# Side-chain swaps in a minibinder against a YceI-like protein

The target is a lipid/polyisoprenoid-binding YceI-like domain-containing protein from Ktedonobacterales.

Target sequence: MLFTIDPLHSLVEFRVQHLKISIVKGRFSEMHGTIQLDANTPEKTTVQAAVKTESIYTGASQRDAHLRSADFFDVAKYPTISFESTQMRLVDQTRCYMEGLFSMHGVTRPITFQVTYTGTNRDPLTNAWRIGISATTKIDRRDFGMGFNRLITDGIAAIGNETIIEIHIEAIQML

Starting binder sequence: NKEELAKTSETIKKLKSLYKRIKKSLKKVKALNKKKGGDSIELKALIKSYKAMLAFLAKKGKMYQKLKKKLEKANQ

Structure prediction before any mutation:
């Protein structure tokens, strides 16, 4: 069964520490992806997903512009962050670990998401099945060449290197 | 090597099959949106998502075709 991510009911969020005393949250609003669900052999389920790096939003326009610059995402050179699954390991009926190749800032590395299946319902417009999925992982942005971590003059503080990625999606079965 | 070439060729075949399947589904969603008046925010977002995935798969397909040619040359 083939599903597509619904960008209107899906959120990719990241969190980093600021000065070790607060949390800066951001999200990517332009995402797409597919889930090839294998009902007979769930471990064979595959996922391909991506976000547009230019869609970064933290609630401060100057910070968002800096995040798009060569100091961070460098969106002109690296327009997408992507994930391609390689292996799924079931924990129980609703939880799994999804391993895959995470590509960001021109660097591809294996990462693992902790994934929870949150339910199934009918889409009111298409009458197709919808599935709910939540996923989380932790990365170090330095592993992707994004090691900008100095205090900048005028009171700009260090940004944490550990980044928590939290994803909440609905996917719709393709017609 | 021959094993890498075979794996690359299989990947290209899978990408082409997925591309065609998504393109067929995109046509159906476009028709549904038109039937419902053409201004559904939800269906428009799905159409945009399908188009973005088609573009992504096309880019990956080109990358693997280039790799296949490189592997074919190395195996001669």

All structures and outcomes here are computed predictions rather than measurements, and real binding may differ.

## Candidate 1: M53H

With M53H, the modelled interaction gets much stronger than in the starting design. M53, in the binder's second helix, lies against target strand residues H32, G33 and T34. Histidine keeps this packing, reaches target Q48 and adds hydrogen bonds to target H32 and T34. Its ring can both donate and accept hydrogen bonds, which probably suits this polar patch. The candidate becomes the reference, the running best on which further swaps are made.

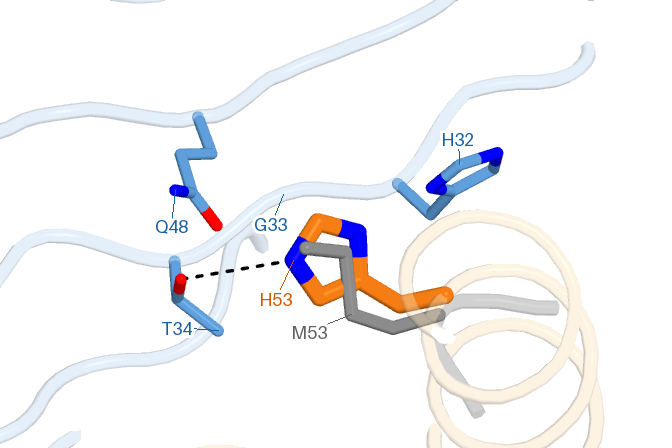
M53H beside target H32, G33, T34 and Q48, with the old side chain gray, the new one orange and target residues blue. The close-ups each come from a single predicted structure, whose polar contacts are dashed; some don't hold up in repeat predictions, and the text doesn't count them.

## Candidate 2: L18M/A52K/H53W

L18M/A52K/H53W scores far below the reference and is dropped. Tryptophan covers the same patch as H53 but loses its hydrogen bonds. The new lysine pairs with target E30 in place of binder K48, while approaching the like charge of target K52. In the first helix, M18 touches target L2 as leucine does. Lost hydrogen bonds and charge repulsion are both plausible costs.

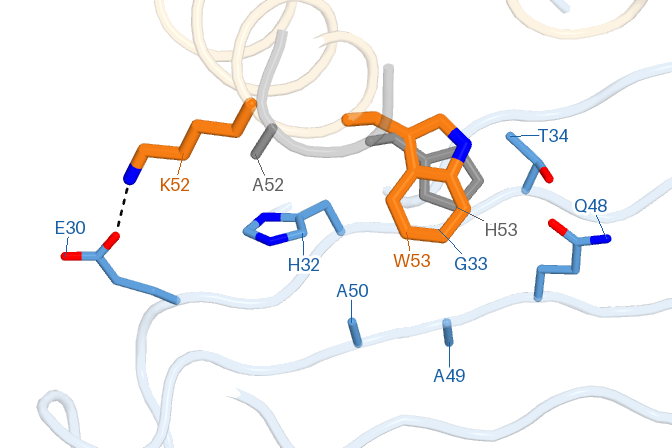
H53W and A52K with target E30, H32, T34 and Q48.

## Candidate 3: T11R/I22T/K36L

T11R/I22T/K36L ranks better and becomes the new reference. All three swaps lie in the first helix. L36 settles against target L125, which lysine only grazes, and R11 comes just within reach of target L101. The smaller T22 keeps target M174 but leaves target T34, while binder L18 picks up target T34 and Q48. The nonpolar leucine pairing may contribute, although no swap is tested alone.

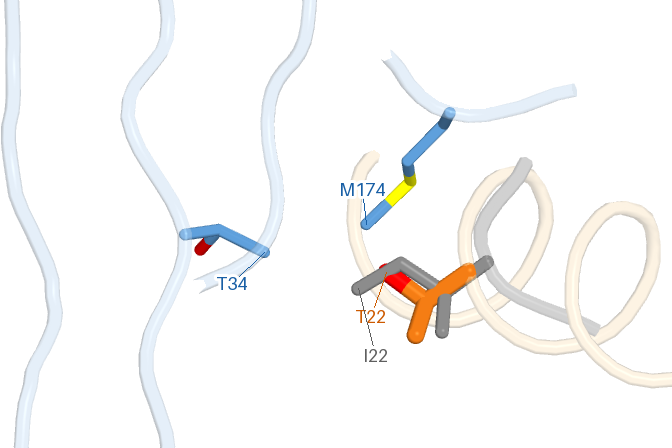
I22T next to target T34 and M174.

## Candidate 4: K28A/I41L/F56L

K28A/I41L/F56L is predicted to be very harmful, so the reference stands. In the second helix, F56 spans target H32, A50 and S82; leucine retains only H32, and binder K60 no longer rests against target E84. A28 gives up most of lysine's contact with target L175, while position 41 remains marginal. Reduced coverage of the target's strands is a likely contributor.

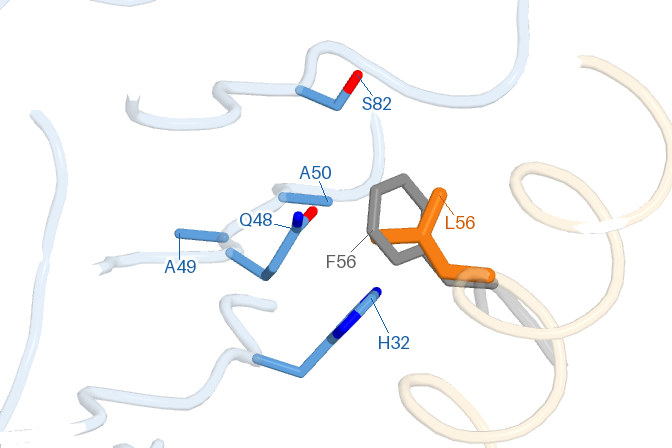
F56L facing target H32, Q48, A50 and S82.

## Candidate 5: A45L/K48Y/F56L

The modelled interaction gets much weaker with A45L/K48Y/F56L, and the swaps are discarded. The binder cannot be placed reliably, so its new contacts are unknown. In the reference, A45 touches target L8 and K48 forms a salt bridge with target E30. Tyrosine cannot supply that charge, and the ring at position 56 is again missing; either loss could matter.

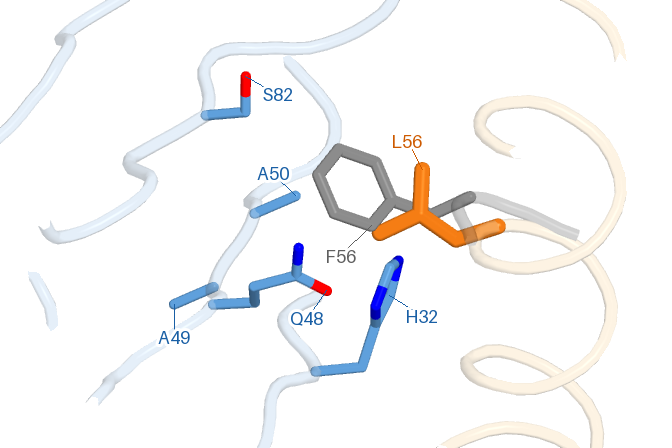
F56L with target H32, Q48, A49, A50 and S82.

## Candidate 6: G38S/Y50Q/H53W

G38S/Y50Q/H53W ranks far worse than the reference and is not kept. No dependable arrangement of the complex emerges. In the reference, loop residue G38 has no persistent target contact, whereas Y50 lies against target T4 and M174. H53W is shared with candidate 2, which suggests, without isolating it, that a bulky indole substitutes poorly for histidine.

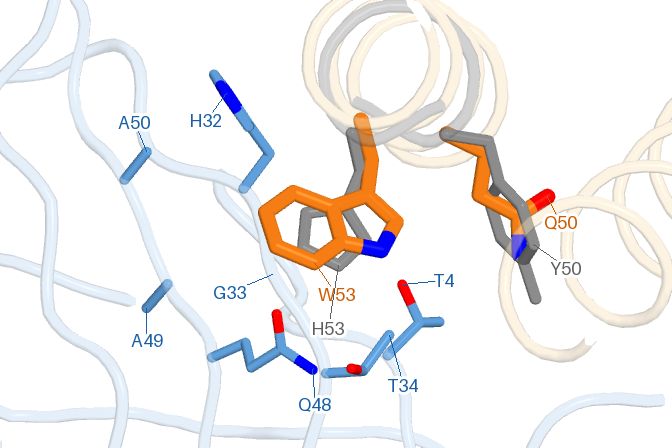
H53W and Y50Q with target T4, H32, T34 and Q48.

## Candidate 7: S25I/Y50F/F56L

S25I/Y50F/F56L scores far below the reference, which stays in place. I25 gains nonpolar contact with target L2 but lacks serine's hydrogen bond to the backbone of target L175. F50 keeps target T4 and loses target M174, and L56 again holds only target H32. Binder S49 also loses its hydrogen bond to the backbone of target M31. New contacts elsewhere, including a hydrogen bond from binder R21 to target Q36, apparently do not compensate.

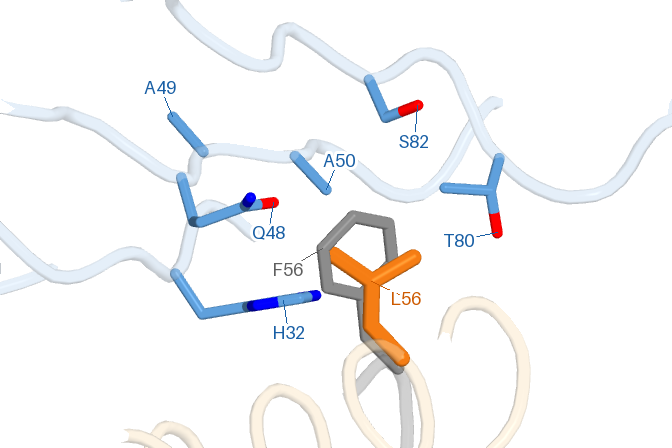
F56L near target H32, A50, T80 and S82.

## Candidate 8: S49L/H53Q/K59P

With S49L/H53Q/K59P, the modelled interaction becomes far weaker, and the reference is retained. The binder's placement is too uncertain to read contacts from. Leucine has no hydroxyl to offer the backbone of target M31, and glutamine may not reproduce histidine's geometry at target H32 and T34. K59 only brushes target P79, but proline there could distort the second helix.

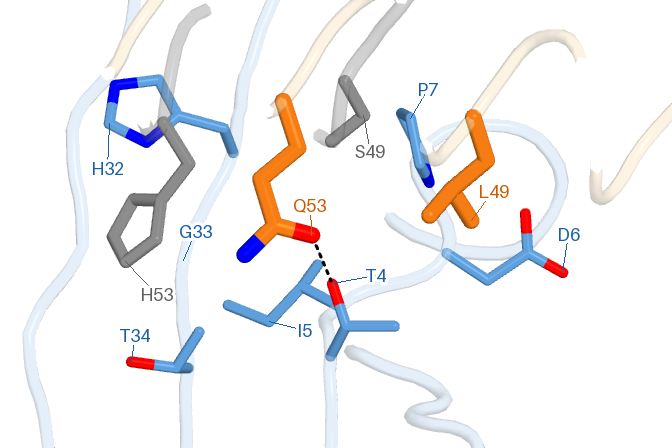
H53Q and S49L with target T4, P7, H32 and T34.

## Candidate 9: L32M/I41M/F56Y

L32M/I41M/F56Y is predicted to be harmful and is set aside. M32 makes fuller contact with target T126 and L175, as does M41 with target L8. Y56 keeps phenylalanine's partners, target H32, A50 and S82. Packing is lost between binder L18 and target Q48, and between binder K60 and target E84. These mixed changes do not clearly explain the decline.

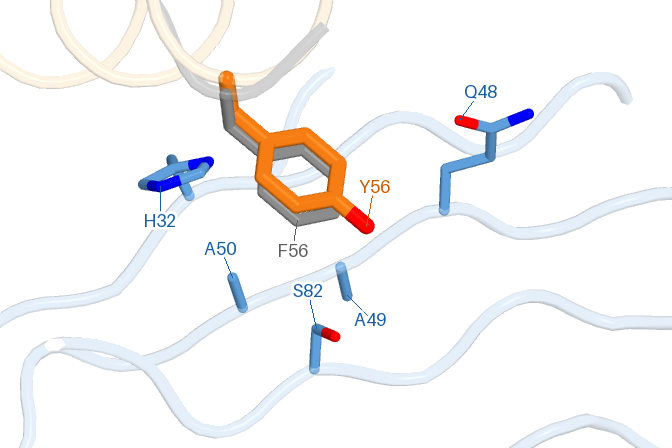
F56Y beside target H32, Q48, A50 and S82.

## Candidate 10: Y50Q

Y50Q alone is predicted to be harmless, ranking about level with the reference, and is not adopted. Glutamine only skims target T4 and M174, where tyrosine makes full contact. Binder K14 gains a hydrogen bond to target T46, and binder K28 replaces S25 in bonding to the backbone of target L175. The ring at position 50 seems dispensable, which points further toward H53W as the liability in candidate 6.

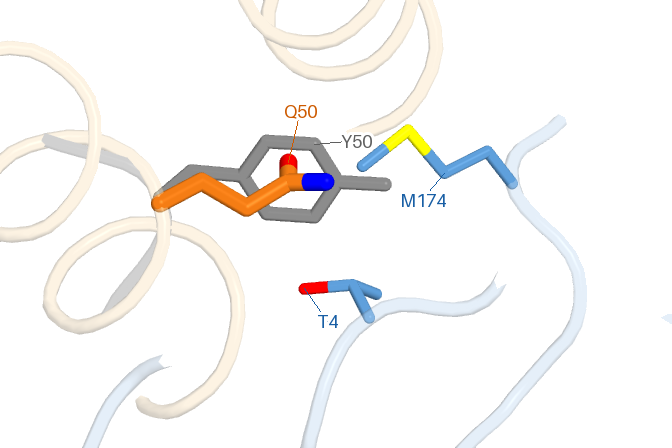
Y50Q next to target T4 and M174.

## Candidate 11: K73A

K73A ranks about the same as the reference and is not carried forward. Neither lysine nor alanine engages the target steadily from this site near the end of the second helix. Binder H53 gains a hydrogen bond to the backbone of target T34, without evident benefit.

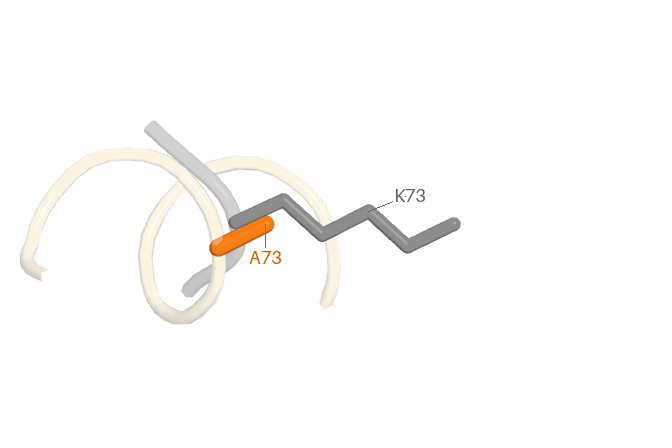
K73A, with no target residue close enough to be drawn.

## Candidate 12: A52V

A52V scores below the reference, so alanine stays. Valine keeps the contact with target H32 and adds one with target K52. However, binder K48 loses its salt bridge to target E30, binder S49 its hydrogen bond to target M31, and binder L18 its contact with target Q48. A larger side chain here probably disturbs the close fit that neighboring interactions need.

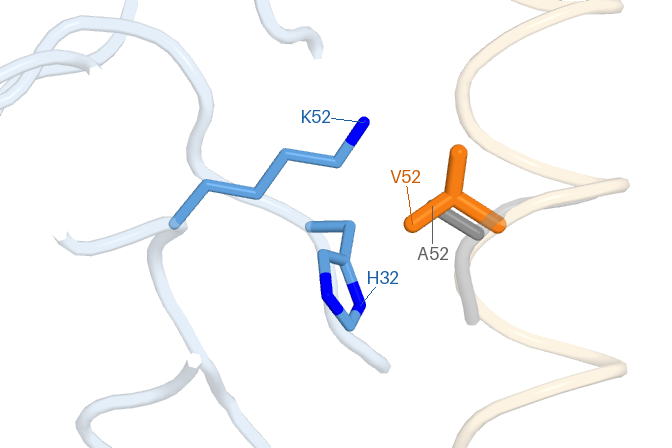
A52V beside target H32 and K52.

## Candidate 13: S25R/A52L/H53F

S25R/A52L/H53F makes the modelled interaction much weaker and is rejected. The binder shifts on the target. F53 now lies against target L2, T34 and M174, without histidine's hydrogen bonds, while L52 still meets target H32. R25 touches target L175 but makes no hydrogen bond to it, and binder L18 loses its packing partners. The shift is consistent with H53 holding the helix in register, although the other swaps may contribute.

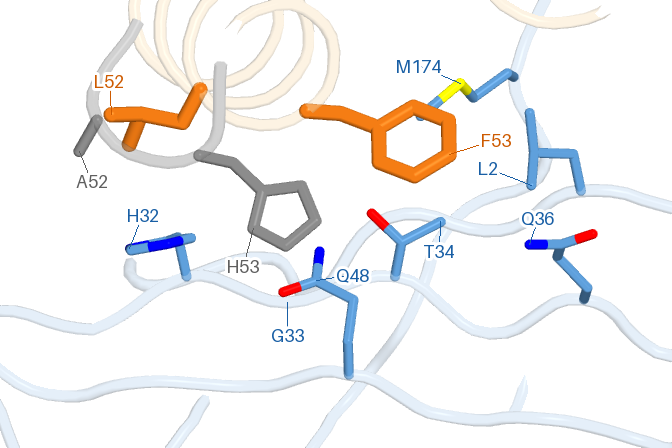
H53F and A52L with target L2, H32, T34 and M174.

## Candidate 14: R11Q/S25E/L36V

R11Q/S25E/L36V ranks far worse, leaving the reference unchanged. Q11 loses arginine's glancing contact with target L101, and the shorter V36 scarcely reaches target L125. E25 introduces a negative charge but preserves serine's contacts with target M174 and L175. Looser packing at position 36 may play a part, yet the contacts do not account for so large a drop.

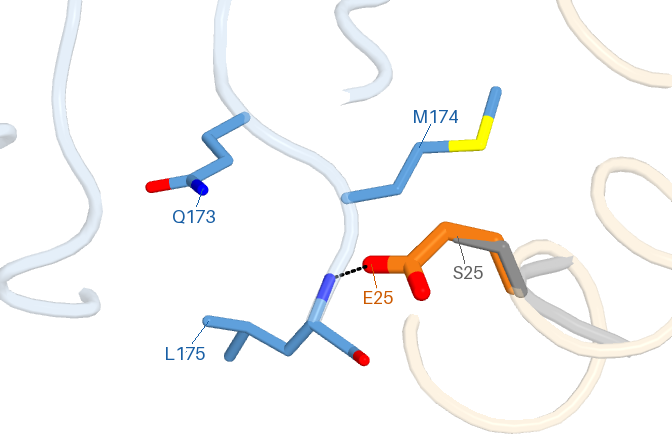
S25E near target Q173, M174 and L175.

## Candidate 15: L32V/A45L/A52I

L32V/A45L/A52I is predicted to be harmful and is not retained. The swapped positions keep their partners: V32 grazes target T126 and L175, L45 meets target L8, and I52 meets target H32. Binder L36, however, separates from target L125. As with A52V, binder K48 loses target E30 and binder L18 loses target Q48, again suggesting that bulk at position 52 is costly.

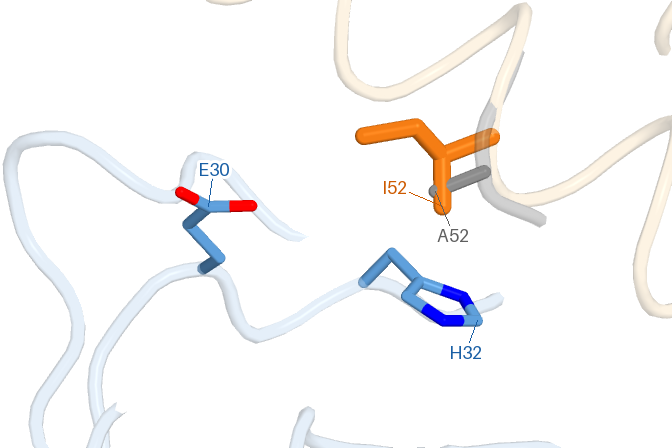
A52I beside target E30 and H32.

## Candidate 16: K14L/L15M/F56W

With K14L/L15M/F56W, the modelled interaction gets stronger, and this candidate becomes the reference. Tryptophan keeps target H32, A50 and S82 and extends to target Q48 and E84. Positions 14 and 15, previously without steady contacts, now lightly touch the target, L14 at target T46 and Q48 and M15 at target Q48 and E84. Broader coverage by the indole is a plausible cause, though the three swaps cannot be separated.

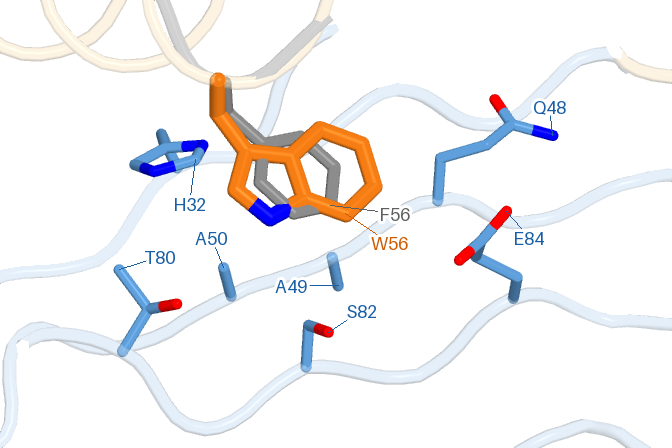
F56W facing target H32, Q48, A50, S82 and E84.

## Final design

Candidate 16 is the best overall and ranks far better than the start. It carries T11R/K14L/L15M/I22T/K36L/M53H/F56W.

Final binder sequence: NKEELAKTSERIKLMKSLYKRTKKSLKKVKALNKKLGGDSIELKALIKSYKAHLAWLAKKGKMYQKLKKKLEKANQ

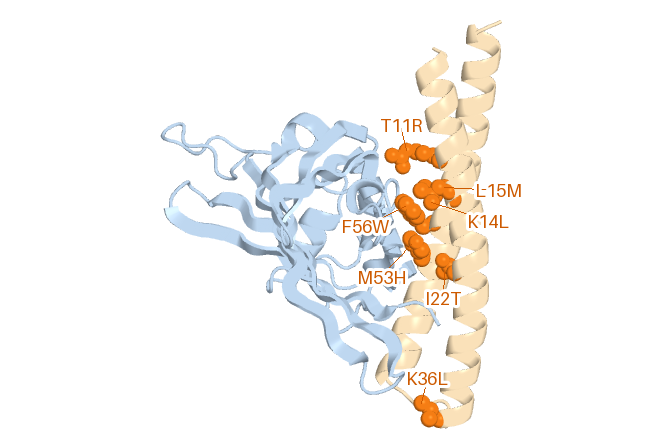
The final complex, with the target pale blue, the binder pale orange and side chains that differ from the start as orange spheres.

## What the predictions favor

The predictions favor a second helix seated closely on the target strands around H32, T34 and Q48. The clearest preference is for histidine at binder position 53, combining packing with hydrogen bonds. Position 52 does best as alanine, which accompanies a salt bridge from binder K48 to target E30 and a hydrogen bond from binder S49 to the backbone of target M31. Position 56 appears to favor a broad aromatic ring, tryptophan or phenylalanine, although that evidence comes from combined swaps.

Around this core, the best design sets binder L18 against target L2, and binder L36 and L43 against target L125. Binder R21 and S25 hydrogen-bond to the backbone at the end of the target chain, while binder R11 and K60 offer positive charge to target E84.

The predictions argue against enlarging position 52, replacing H53 or shrinking position 56 to leucine. Every candidate that replaces S25 also ranks far worse, though always alongside other swaps. Y50Q and K73A, by contrast, are each tolerated.